The target was an acylphosphatase from Aerococcaceae.

Target sequence: MTFQLIVSGRVQGVGYRYYVQSLADKYKIKGTVRNQSNGNVMIIAQTDYETLGQFISHLKIPQHRWMRIDNVNIEEIKLDKNYSDFRTIY

Starting nanobody (VHH) sequence: QVQLVESGGGLVQAGGSLRLSCAASRYNFLNSSMAWFRRAPGKEREFVAAIFWIEASTYYADSVKGRFTISRDHAKNTVSLQMNSLRPEDTAVYYCAINRNSFNVGREEEYVYWGQGTRVTVSA

Here is the predicted structure of the unmutated complex.
């Protein structure tokens, strides 16, 4: 299954994509993470419901005082691409 | 339109157990939390327990912590409340509710869809 996650809050310029990469490596999730021009962070995660739940629970936890997560919007999408790793896109 | 149907209420002796169930129509729960609230006779409706659908994080009112367990089933599109060590003060109508995209799971006003309720009576 492929999920698109949109993370809003104070999540750019605060190390959030690095944290997402570390979590994805830990949970062996394939996909991507990137900043959006509107200030959000977009994540593509290819995983199952159980692993997604663990991933989301950690994604919602701010790692320091100037990071703030206001919402994580989850959408299941169809994608004809299978990622072989998890990449941070700059 | 979302429809929520509670079941599992009834009469039970103090110290007993009940399991409540809430079935929801086909609704996309990926971003939702689901909760149980209760209203005792003559009282305001109060928060009991909540669960985030995808990550299964759980929250409980202090009065039920350690006695009640909330859970959900992706396949059946249900949320359940296992109520153990029941007391007469647990007597109430129990309501299932859905909250969309909010971290404020204990606030009644954040819940947009509500069931009709199921009655639980705990006798001494």
């Amino acid at each position: 299954m492929t999920f698109q996650l949109i993370v809003s809050g104070r999540v750019q310029g605060v190390g959030y994509r690095y944290y997402v990469q570390s979590l994805a490596d830990k949970y062996k999730i394939k996909g991507t993470v990137r900043n959006q021009s509107n200030g959000n962070v977009m994540i593509i995660a290819q995983t199952d419901y159980e692993t997604l739940g663990q991933f989301i629970s950690h994604l919602k936890i701010p790692q320091h005082r100037w990071m703030r997560i206001d919402n994580v919007n989850i959408e299941e999408i169809k994608l004809d691409k299978n990622y072989s790793d998890f990449r941070t896109i700059y | 339109q979302v429809q929520l149907v509670e079941s599992g209420g009834g009469l039970v002796q103090a110290g007993g157990s009940l399991r409540l169930s809430c079935a929801a129509s086909r609704y996309n729960f990926l971003n939702s939390s689901m909760a149980w609230f209760r209203r005792a006779p003559g009282k305001e409706r109060e928060f009991v327990a909540a669960i985030f659908w995808i990550e299964a994080s759980t929250y409980y009112a202090d009065s039920v912590k350690g006695r009640f367990t909330i859970s959900r089933d992706h396949a059946k599109n249900t949320v359940s409340l296992q109520m153990n060590s029941l007391r007469p003060e647990d007597t109430a109508v129990y309501y299932c509710a859905i909250n969309r995209n909010s971290f404020n799971v204990g606030r009644e006003e954040e819940y947009v869809y509500w069931g009709q309720g199921t009655r639980v009576t705990v006798s001494a």

All structures and binding outcomes described here were computed, and none was measured.

The first variant was N31H + F103N. In the starting design, which served as the initial template, binder N31 in CDR1 lay against target N73 and I74 and hydrogen-bonded to the I74 backbone, while binder F103 in CDR3 rested on target K60 and D70. Predicted binding was much weaker, and the nanobody could not be placed reliably on the target. Disturbing a hydrogen bond and an aromatic contact together may have cost too much, but the share of each replacement could not be separated.

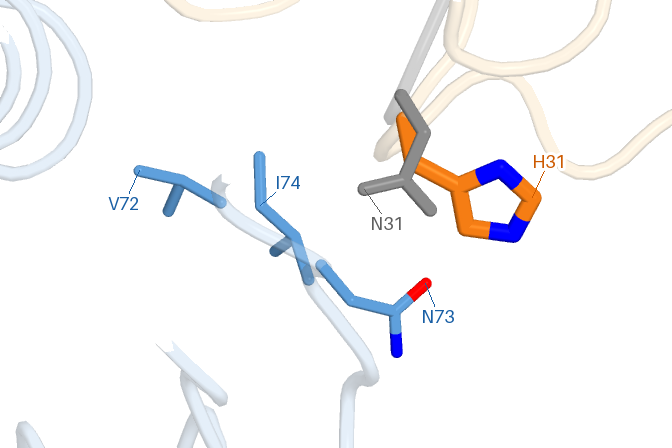
Close-up of binder N31H, with the old side chain in gray, the new one in orange, and target V72, N73 and I74 in blue. Here and below, any dashes link polar atoms that lie close in one sampled model; the text follows the consensus of the predictions, so the two can differ.

I54F put an aromatic ring in CDR2, where the isoleucine had nestled among target Y49, L52 and I56 in a helix and I74 in a strand. The replacement was predicted to destabilize the complex severely, leaving no trustworthy arrangement to inspect. The hydrophobic patch between helix and strand probably accommodated a compact, branched side chain more easily than a long, rigid one.

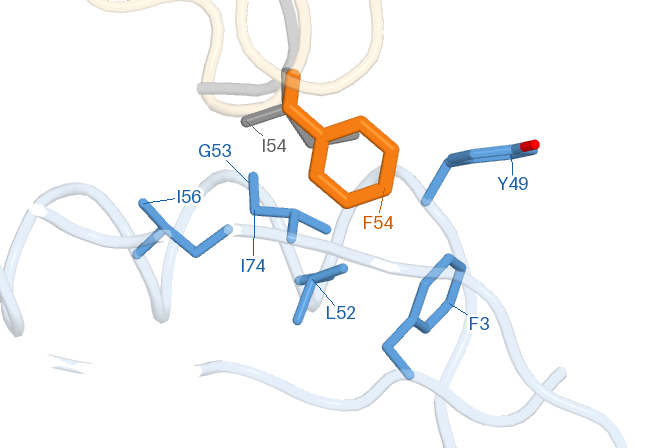
Binder I54F among target F3, Y49, L52, G53, I56 and I74.

N31D + F103K introduced charges in place of the binder asparagine that bonded to the backbone of target I74 and the phenylalanine that covered target K60 and D70. Predicted binding was weaker, and the docking was uncertain. Aspartate has the shape of asparagine but lacks its side-chain hydrogen-bond donor, and lysine would bring a positive charge near target K60. Either could have contributed.

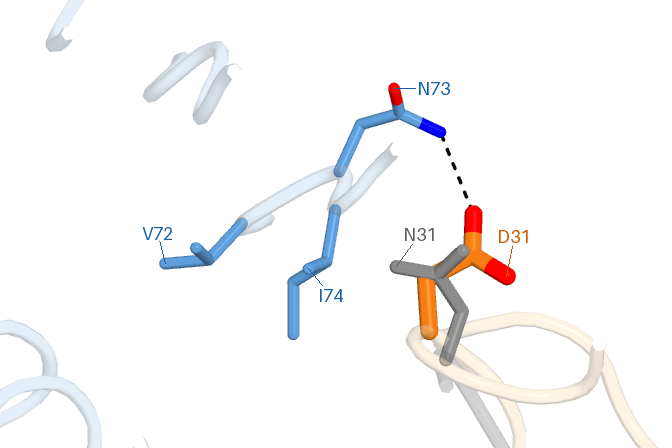
Binder N31D beside target V72, N73 and I74.

S102L changed a CDR3 serine that had no consistent contact with the target. Predicted binding was stronger, and this variant became the template. The leucine settled against target V72 and I74, and its backbone formed a hydrogen bond with target K60, although binder I54 lost contact with target Y49. The gain likely came from covering nonpolar strand residues, which may also have held the loop where its backbone could meet the lysine.

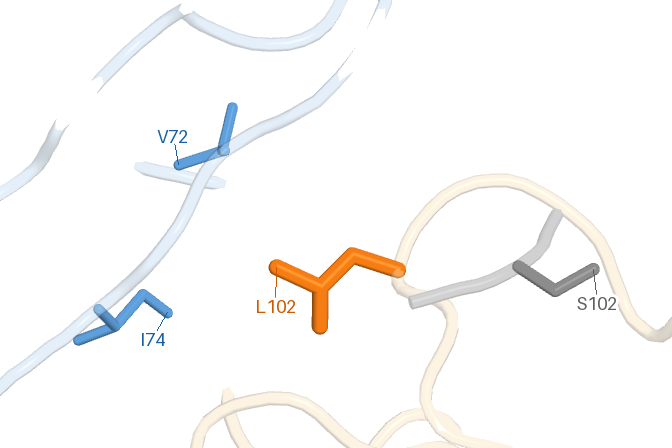
Binder S102L near target V72 and I74, with the old binder superimposed on the new pose.

On this template, N31R exchanged the small amide that touched target I74 and bonded to its backbone for a long, positively charged side chain. Predicted binding became far weaker, with no dependable placement of the nanobody. Arginine can donate hydrogen bonds, but its donors probably reached too far to reproduce the close approach to the strand.

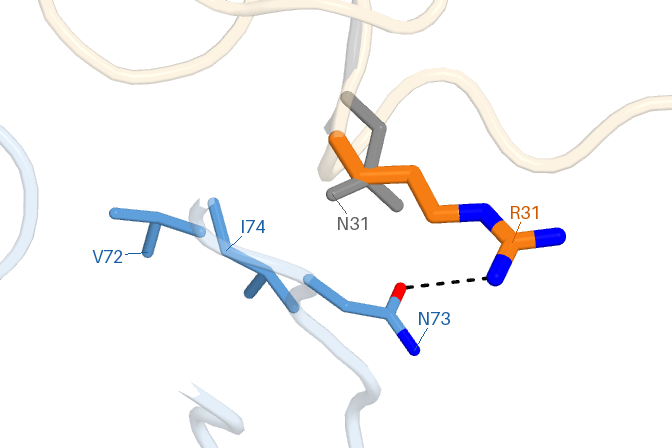
Binder N31R with target V72, N73 and I74.

F103Y added a hydroxyl to the binder ring that now lay across target K60, I69, D70 and N71. This was predicted to destabilize the complex. The tyrosine only grazed target D70 and N71, binder L102 lost its bond to target K60 and its contact with V72, and binder I54 traded target I56 for Y49. Binder L30 picked up target E75 and E76. Such widespread changes suggested that the hydroxyl did not fit where the ring had been, and that the whole nanobody shifted.

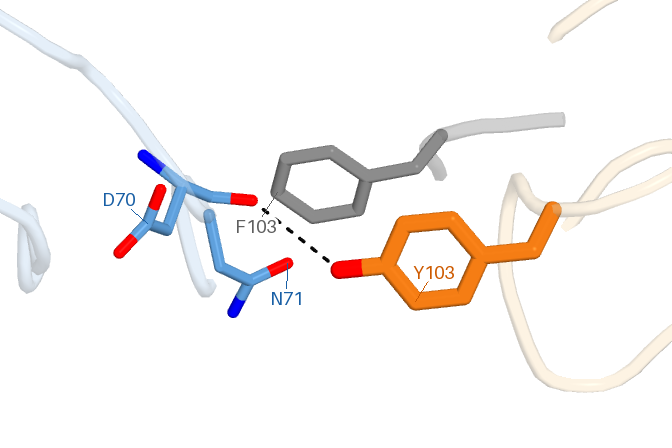
Binder F103Y near target D70 and N71, with the old binder overlaid on the new pose.

F103S replaced the same ring, which spanned target K60 and I69 through N71, with a small polar group. Predicted binding was weaker than with the template. The serine made no lasting contact, binder L102 again let go of target K60 and V72, and binder I54 again moved from target I56 to Y49. A new contact between binder L30 and target E75 did not compensate. The phenylalanine thus appeared to support its neighbor in the loop as well as supplying its own packing.

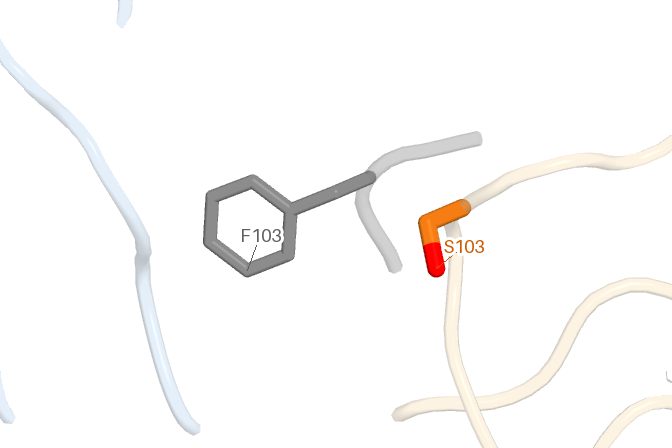
Binder F103S, with the old binder overlaid on the new pose and no target residue near enough to draw.

E55N removed the charge from a CDR2 glutamate that lay along target G53 and S57 and formed a salt bridge with target K60. The variant was predicted to destabilize the complex greatly, and no reliable binding geometry emerged. Asparagine is both neutral and shorter, so loss of the salt bridge was the likeliest cause.

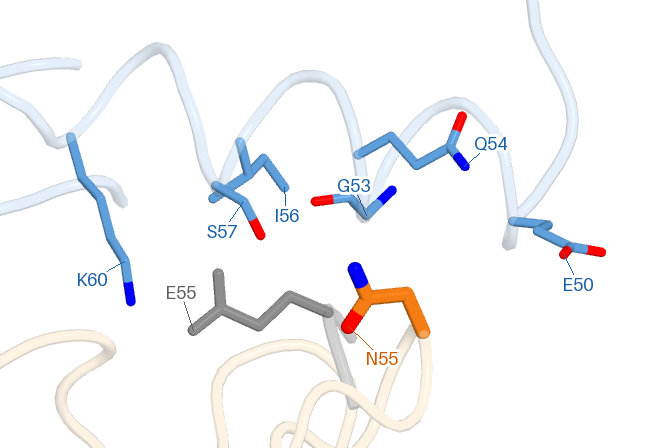
Binder E55N with target E50, G53, Q54, I56, S57 and K60.

L30W enlarged the CDR1 leucine that touched target Y49 and I74. Predicted binding was much weaker. The tryptophan kept both partners and also reached target F3, so the contacts alone did not explain the result. The bulky indole may have fitted awkwardly in a space that suited leucine.

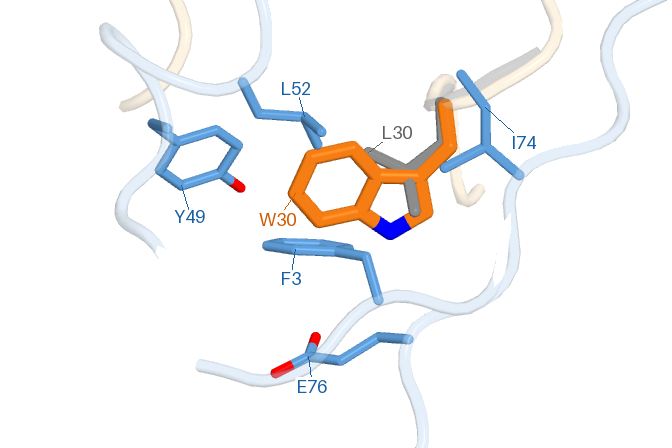
Binder L30W among target F3, Y49, L52, I74 and E76.

L30Y placed a phenol ring at the same site, where the template's leucine met target Y49 and I74. The replacement was predicted to destabilize the complex. Tyrosine retained those contacts, added target F3 and hydrogen-bonded to target E76, while binder I54 regained target Y49. Again the contacts gave no explanation, though the two aromatic variants together suggested that fit mattered more here than reach.

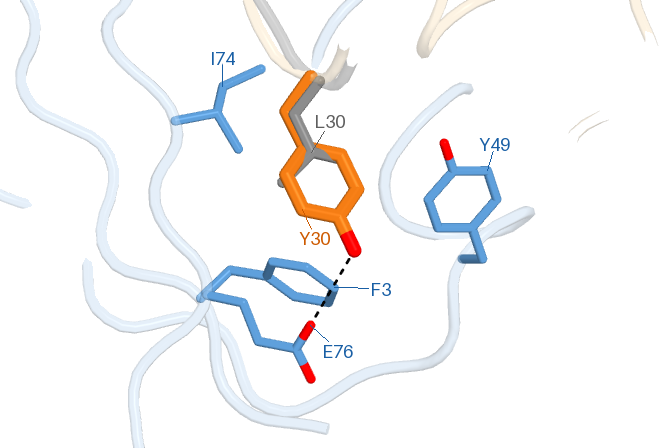
Binder L30Y with target F3, Y49, I74 and E76.

L30V + E55D shortened two binder side chains while keeping their chemical character: the leucine on target Y49 and I74, and the glutamate that ran past target G53 and S57 to pair with K60. Predicted binding was far weaker, and the nanobody's position was left unresolved. Valine may have fallen short of the hydrophobic patch, or aspartate of the lysine, but neither replacement was tried alone.

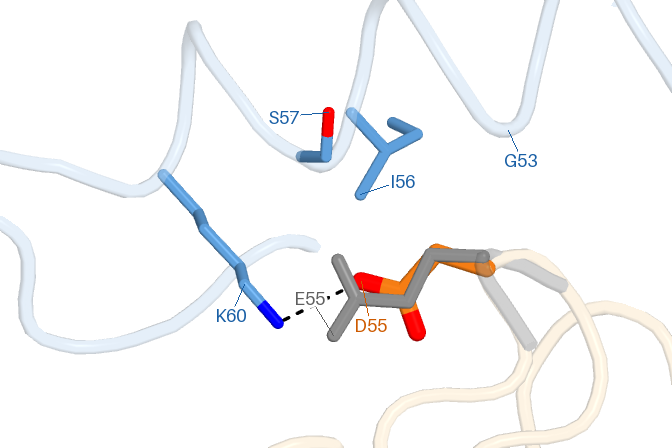
Binder E55D beside target G53, I56, S57 and K60.

N31H, this time by itself, put an imidazole in place of the amide bonded to the backbone of target I74. It was predicted to destabilize the complex sharply and gave no credible docking. Histidine was therefore damaging even with binder F103 intact, probably because its ring could not present a hydrogen-bonding group in the same place as asparagine.

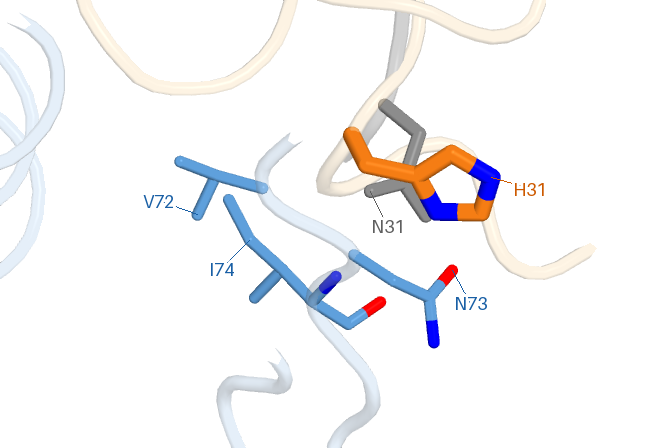
Binder N31H next to target V72, N73 and I74.

F52I + N104G altered a CDR2 residue and a CDR3 residue, neither of which had been in steady contact with the target. The pair was predicted to stabilize the complex, and both replacements joined S102L in the template. Binder I52 only brushed target K60, and binder G104 had no regular partner. Elsewhere, binder I54 recovered target Y49 and binder F103 lost target I69. These small shifts did not clearly account for the gain. Less bulk at 52 or more backbone freedom at 104 may have helped the adjacent interface residues settle.

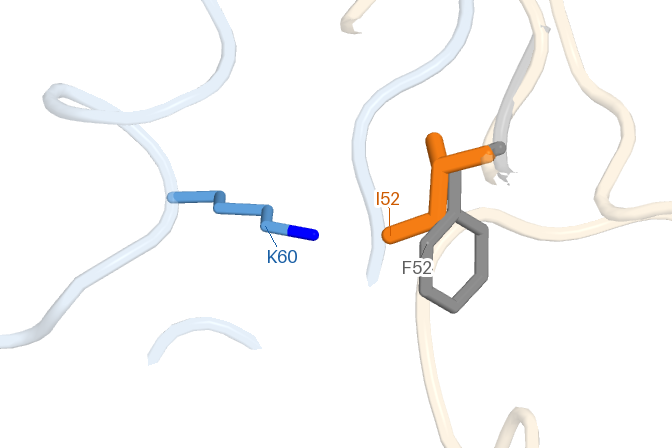
Binder F52I with target K60.

N101G removed a CDR3 side chain that had only skimmed target N71. Predicted binding was stronger, and the replacement was carried into the template. The glycine made no persistent contact, and binder N31 lost a contact with target N73, so no new interaction explained the improvement. Glycine may have allowed a more comfortable backbone conformation just ahead of binder L102 and F103.

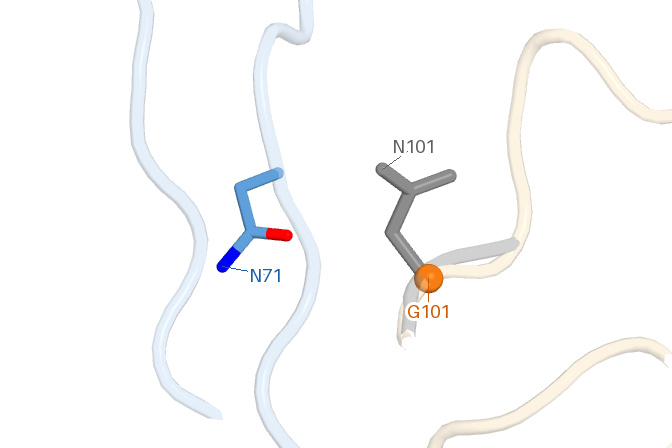
Binder N101G with target N71.

L102G stripped the side chain from a binder residue whose consistent contact in this template was its backbone hydrogen bond to target K60. The result was much weaker predicted binding. Glycine held no steady contact and binder I54 lost target Y49, although binder F103 gained target D70. Since the bond vanished even though the backbone atoms remained, the leucine side chain had probably helped to position them.

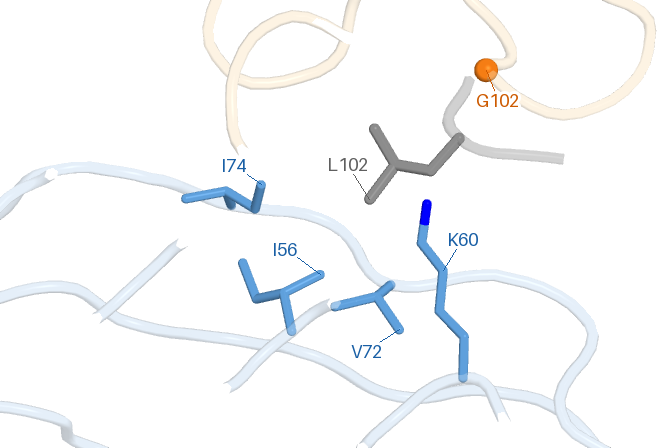
Binder L102G among target I56, K60, V72 and I74.

I52Y + L102F put aromatic rings at two binder positions near target K60, which the isoleucine touched lightly and the leucine bonded through its backbone. Together they were predicted to destabilize the complex markedly. Binder F102 kept the bond and pressed against target I56, V72 and I74, and binder N31 regained target N73, but binder I54 lost target I56. The phenylalanine may have crowded I54 away from part of its patch, though the tyrosine could also have been responsible.

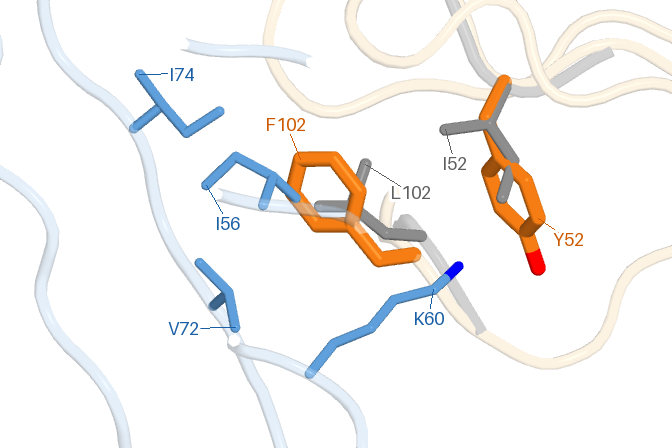
Binder I52Y + L102F with target I56, K60, V72 and I74.

N31I substituted a branched hydrocarbon for the amide that lay on target I74 and bonded to its backbone. Predicted binding was far weaker, and no arrangement of the two proteins could be trusted. The isoleucine side chain cannot hydrogen-bond, which probably left the target backbone without a partner there.

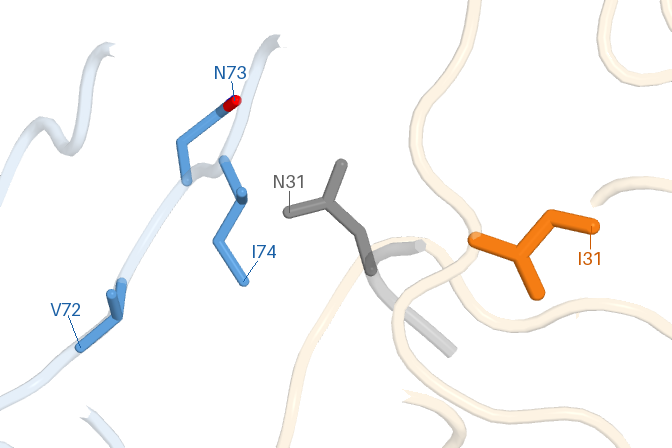
Binder N31I alongside target V72, N73 and I74.

N31F replaced that same asparagine, the partner of target I74, with a flat nonpolar ring. Predicted binding was weaker. The ring lay against target F3 and I74 without the hydrogen bond, while binder L30 lost target I74 and binder I54 lost target L52. Its packing may have partly offset the missing bond, which would explain a milder penalty than with histidine, arginine or isoleucine.

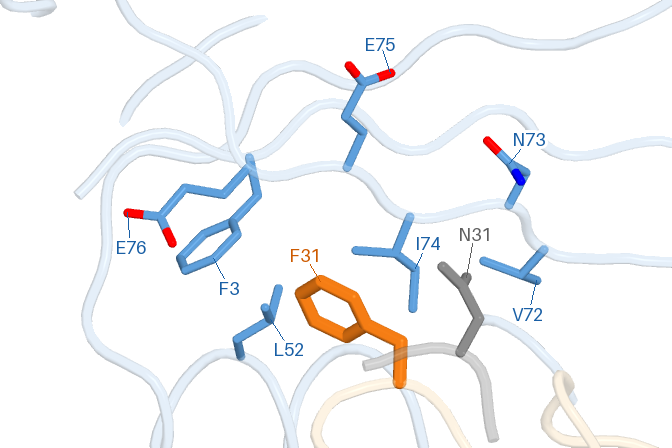
Binder N31F with target F3, L52 and V72 through E76.

L102Q gave a polar side chain to the CDR3 residue whose backbone bonded to target K60. It was predicted to destabilize the complex severely. Glutamine hydrogen-bonded to target K60 and to the backbone of target V72, and binder E55 gained contact with target G53, but binder F103 came away from target K60 and N71. The new bonds probably did not repay the cost of drawing an amide out of water and unsettling the neighboring ring.

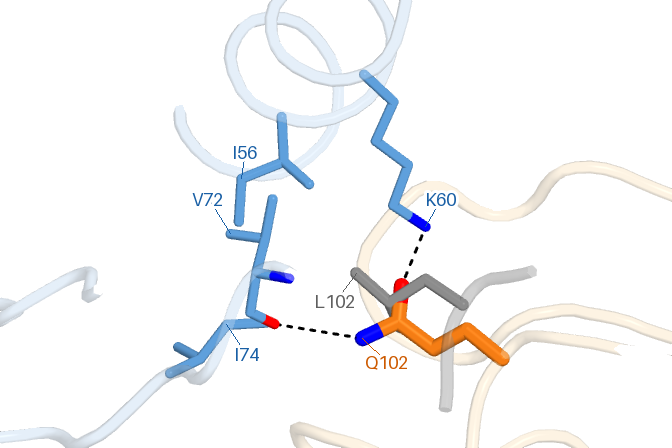
Binder L102Q among target I56, K60, V72 and I74.

The best design overall was the template carrying F52I + N101G + S102L + N104G. Its predicted binding was much stronger than that of the starting design, and its interface was modelled with confidence.

Final nanobody sequence: QVQLVESGGGLVQAGGSLRLSCAASRYNFLNSSMAWFRRAPGKEREFVAAIIWIEASTYYADSVKGRFTISRDHAKNTVSLQMNSLRPEDTAVYYCAINRGLFGVGREEEYVYWGQGTRVTVSA

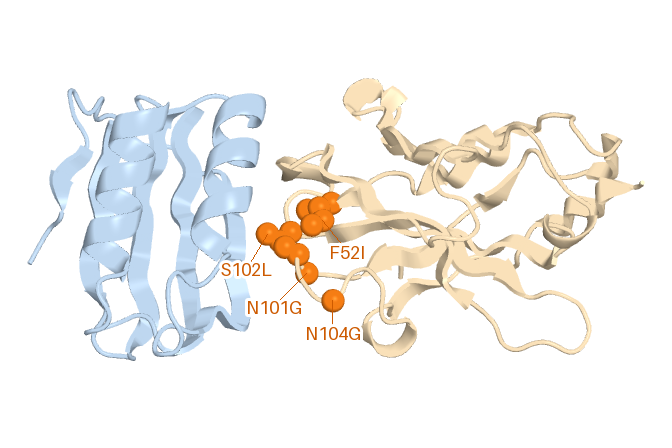
The whole final complex, with the target in pale blue, the binder in pale orange, and side chains that differ from the start as orange spheres.

The predictions favored a binder that covered the hydrophobic surface between the target's helix and strand with medium-sized aliphatic side chains. Binder L30 lay on target Y49 and I74, and binder I54 on target Y49, L52 and I56. Leucine was also preferred at binder position 102, where it appeared to hold the backbone in place for a hydrogen bond to target K60. Next to it, position 103 did best as phenylalanine, which in the final model rested on target K60, I69, N71 and V72.

Two polar binder side chains completed the interface: asparagine at 31, bonded to the backbone of target I74, and glutamate at 55, paired with target K60. At the margins the predictions favored smaller binder residues, namely glycine at 101 and the combination of isoleucine at 52 with glycine at 104.

The changes to avoid in the binder were aromatic rings at 30 or 54, any of the tested departures from asparagine at 31, a shorter neutral residue at 55, glycine or a polar side chain at 102, and tyrosine or serine at 103. Shortening 30 and 55 together, or placing rings at both 52 and 102, was also disfavored. Extra contacts and hydrogen bonds often came with weaker predicted binding, so the predictions favored preserving the fit of these core residues over reaching more of the target.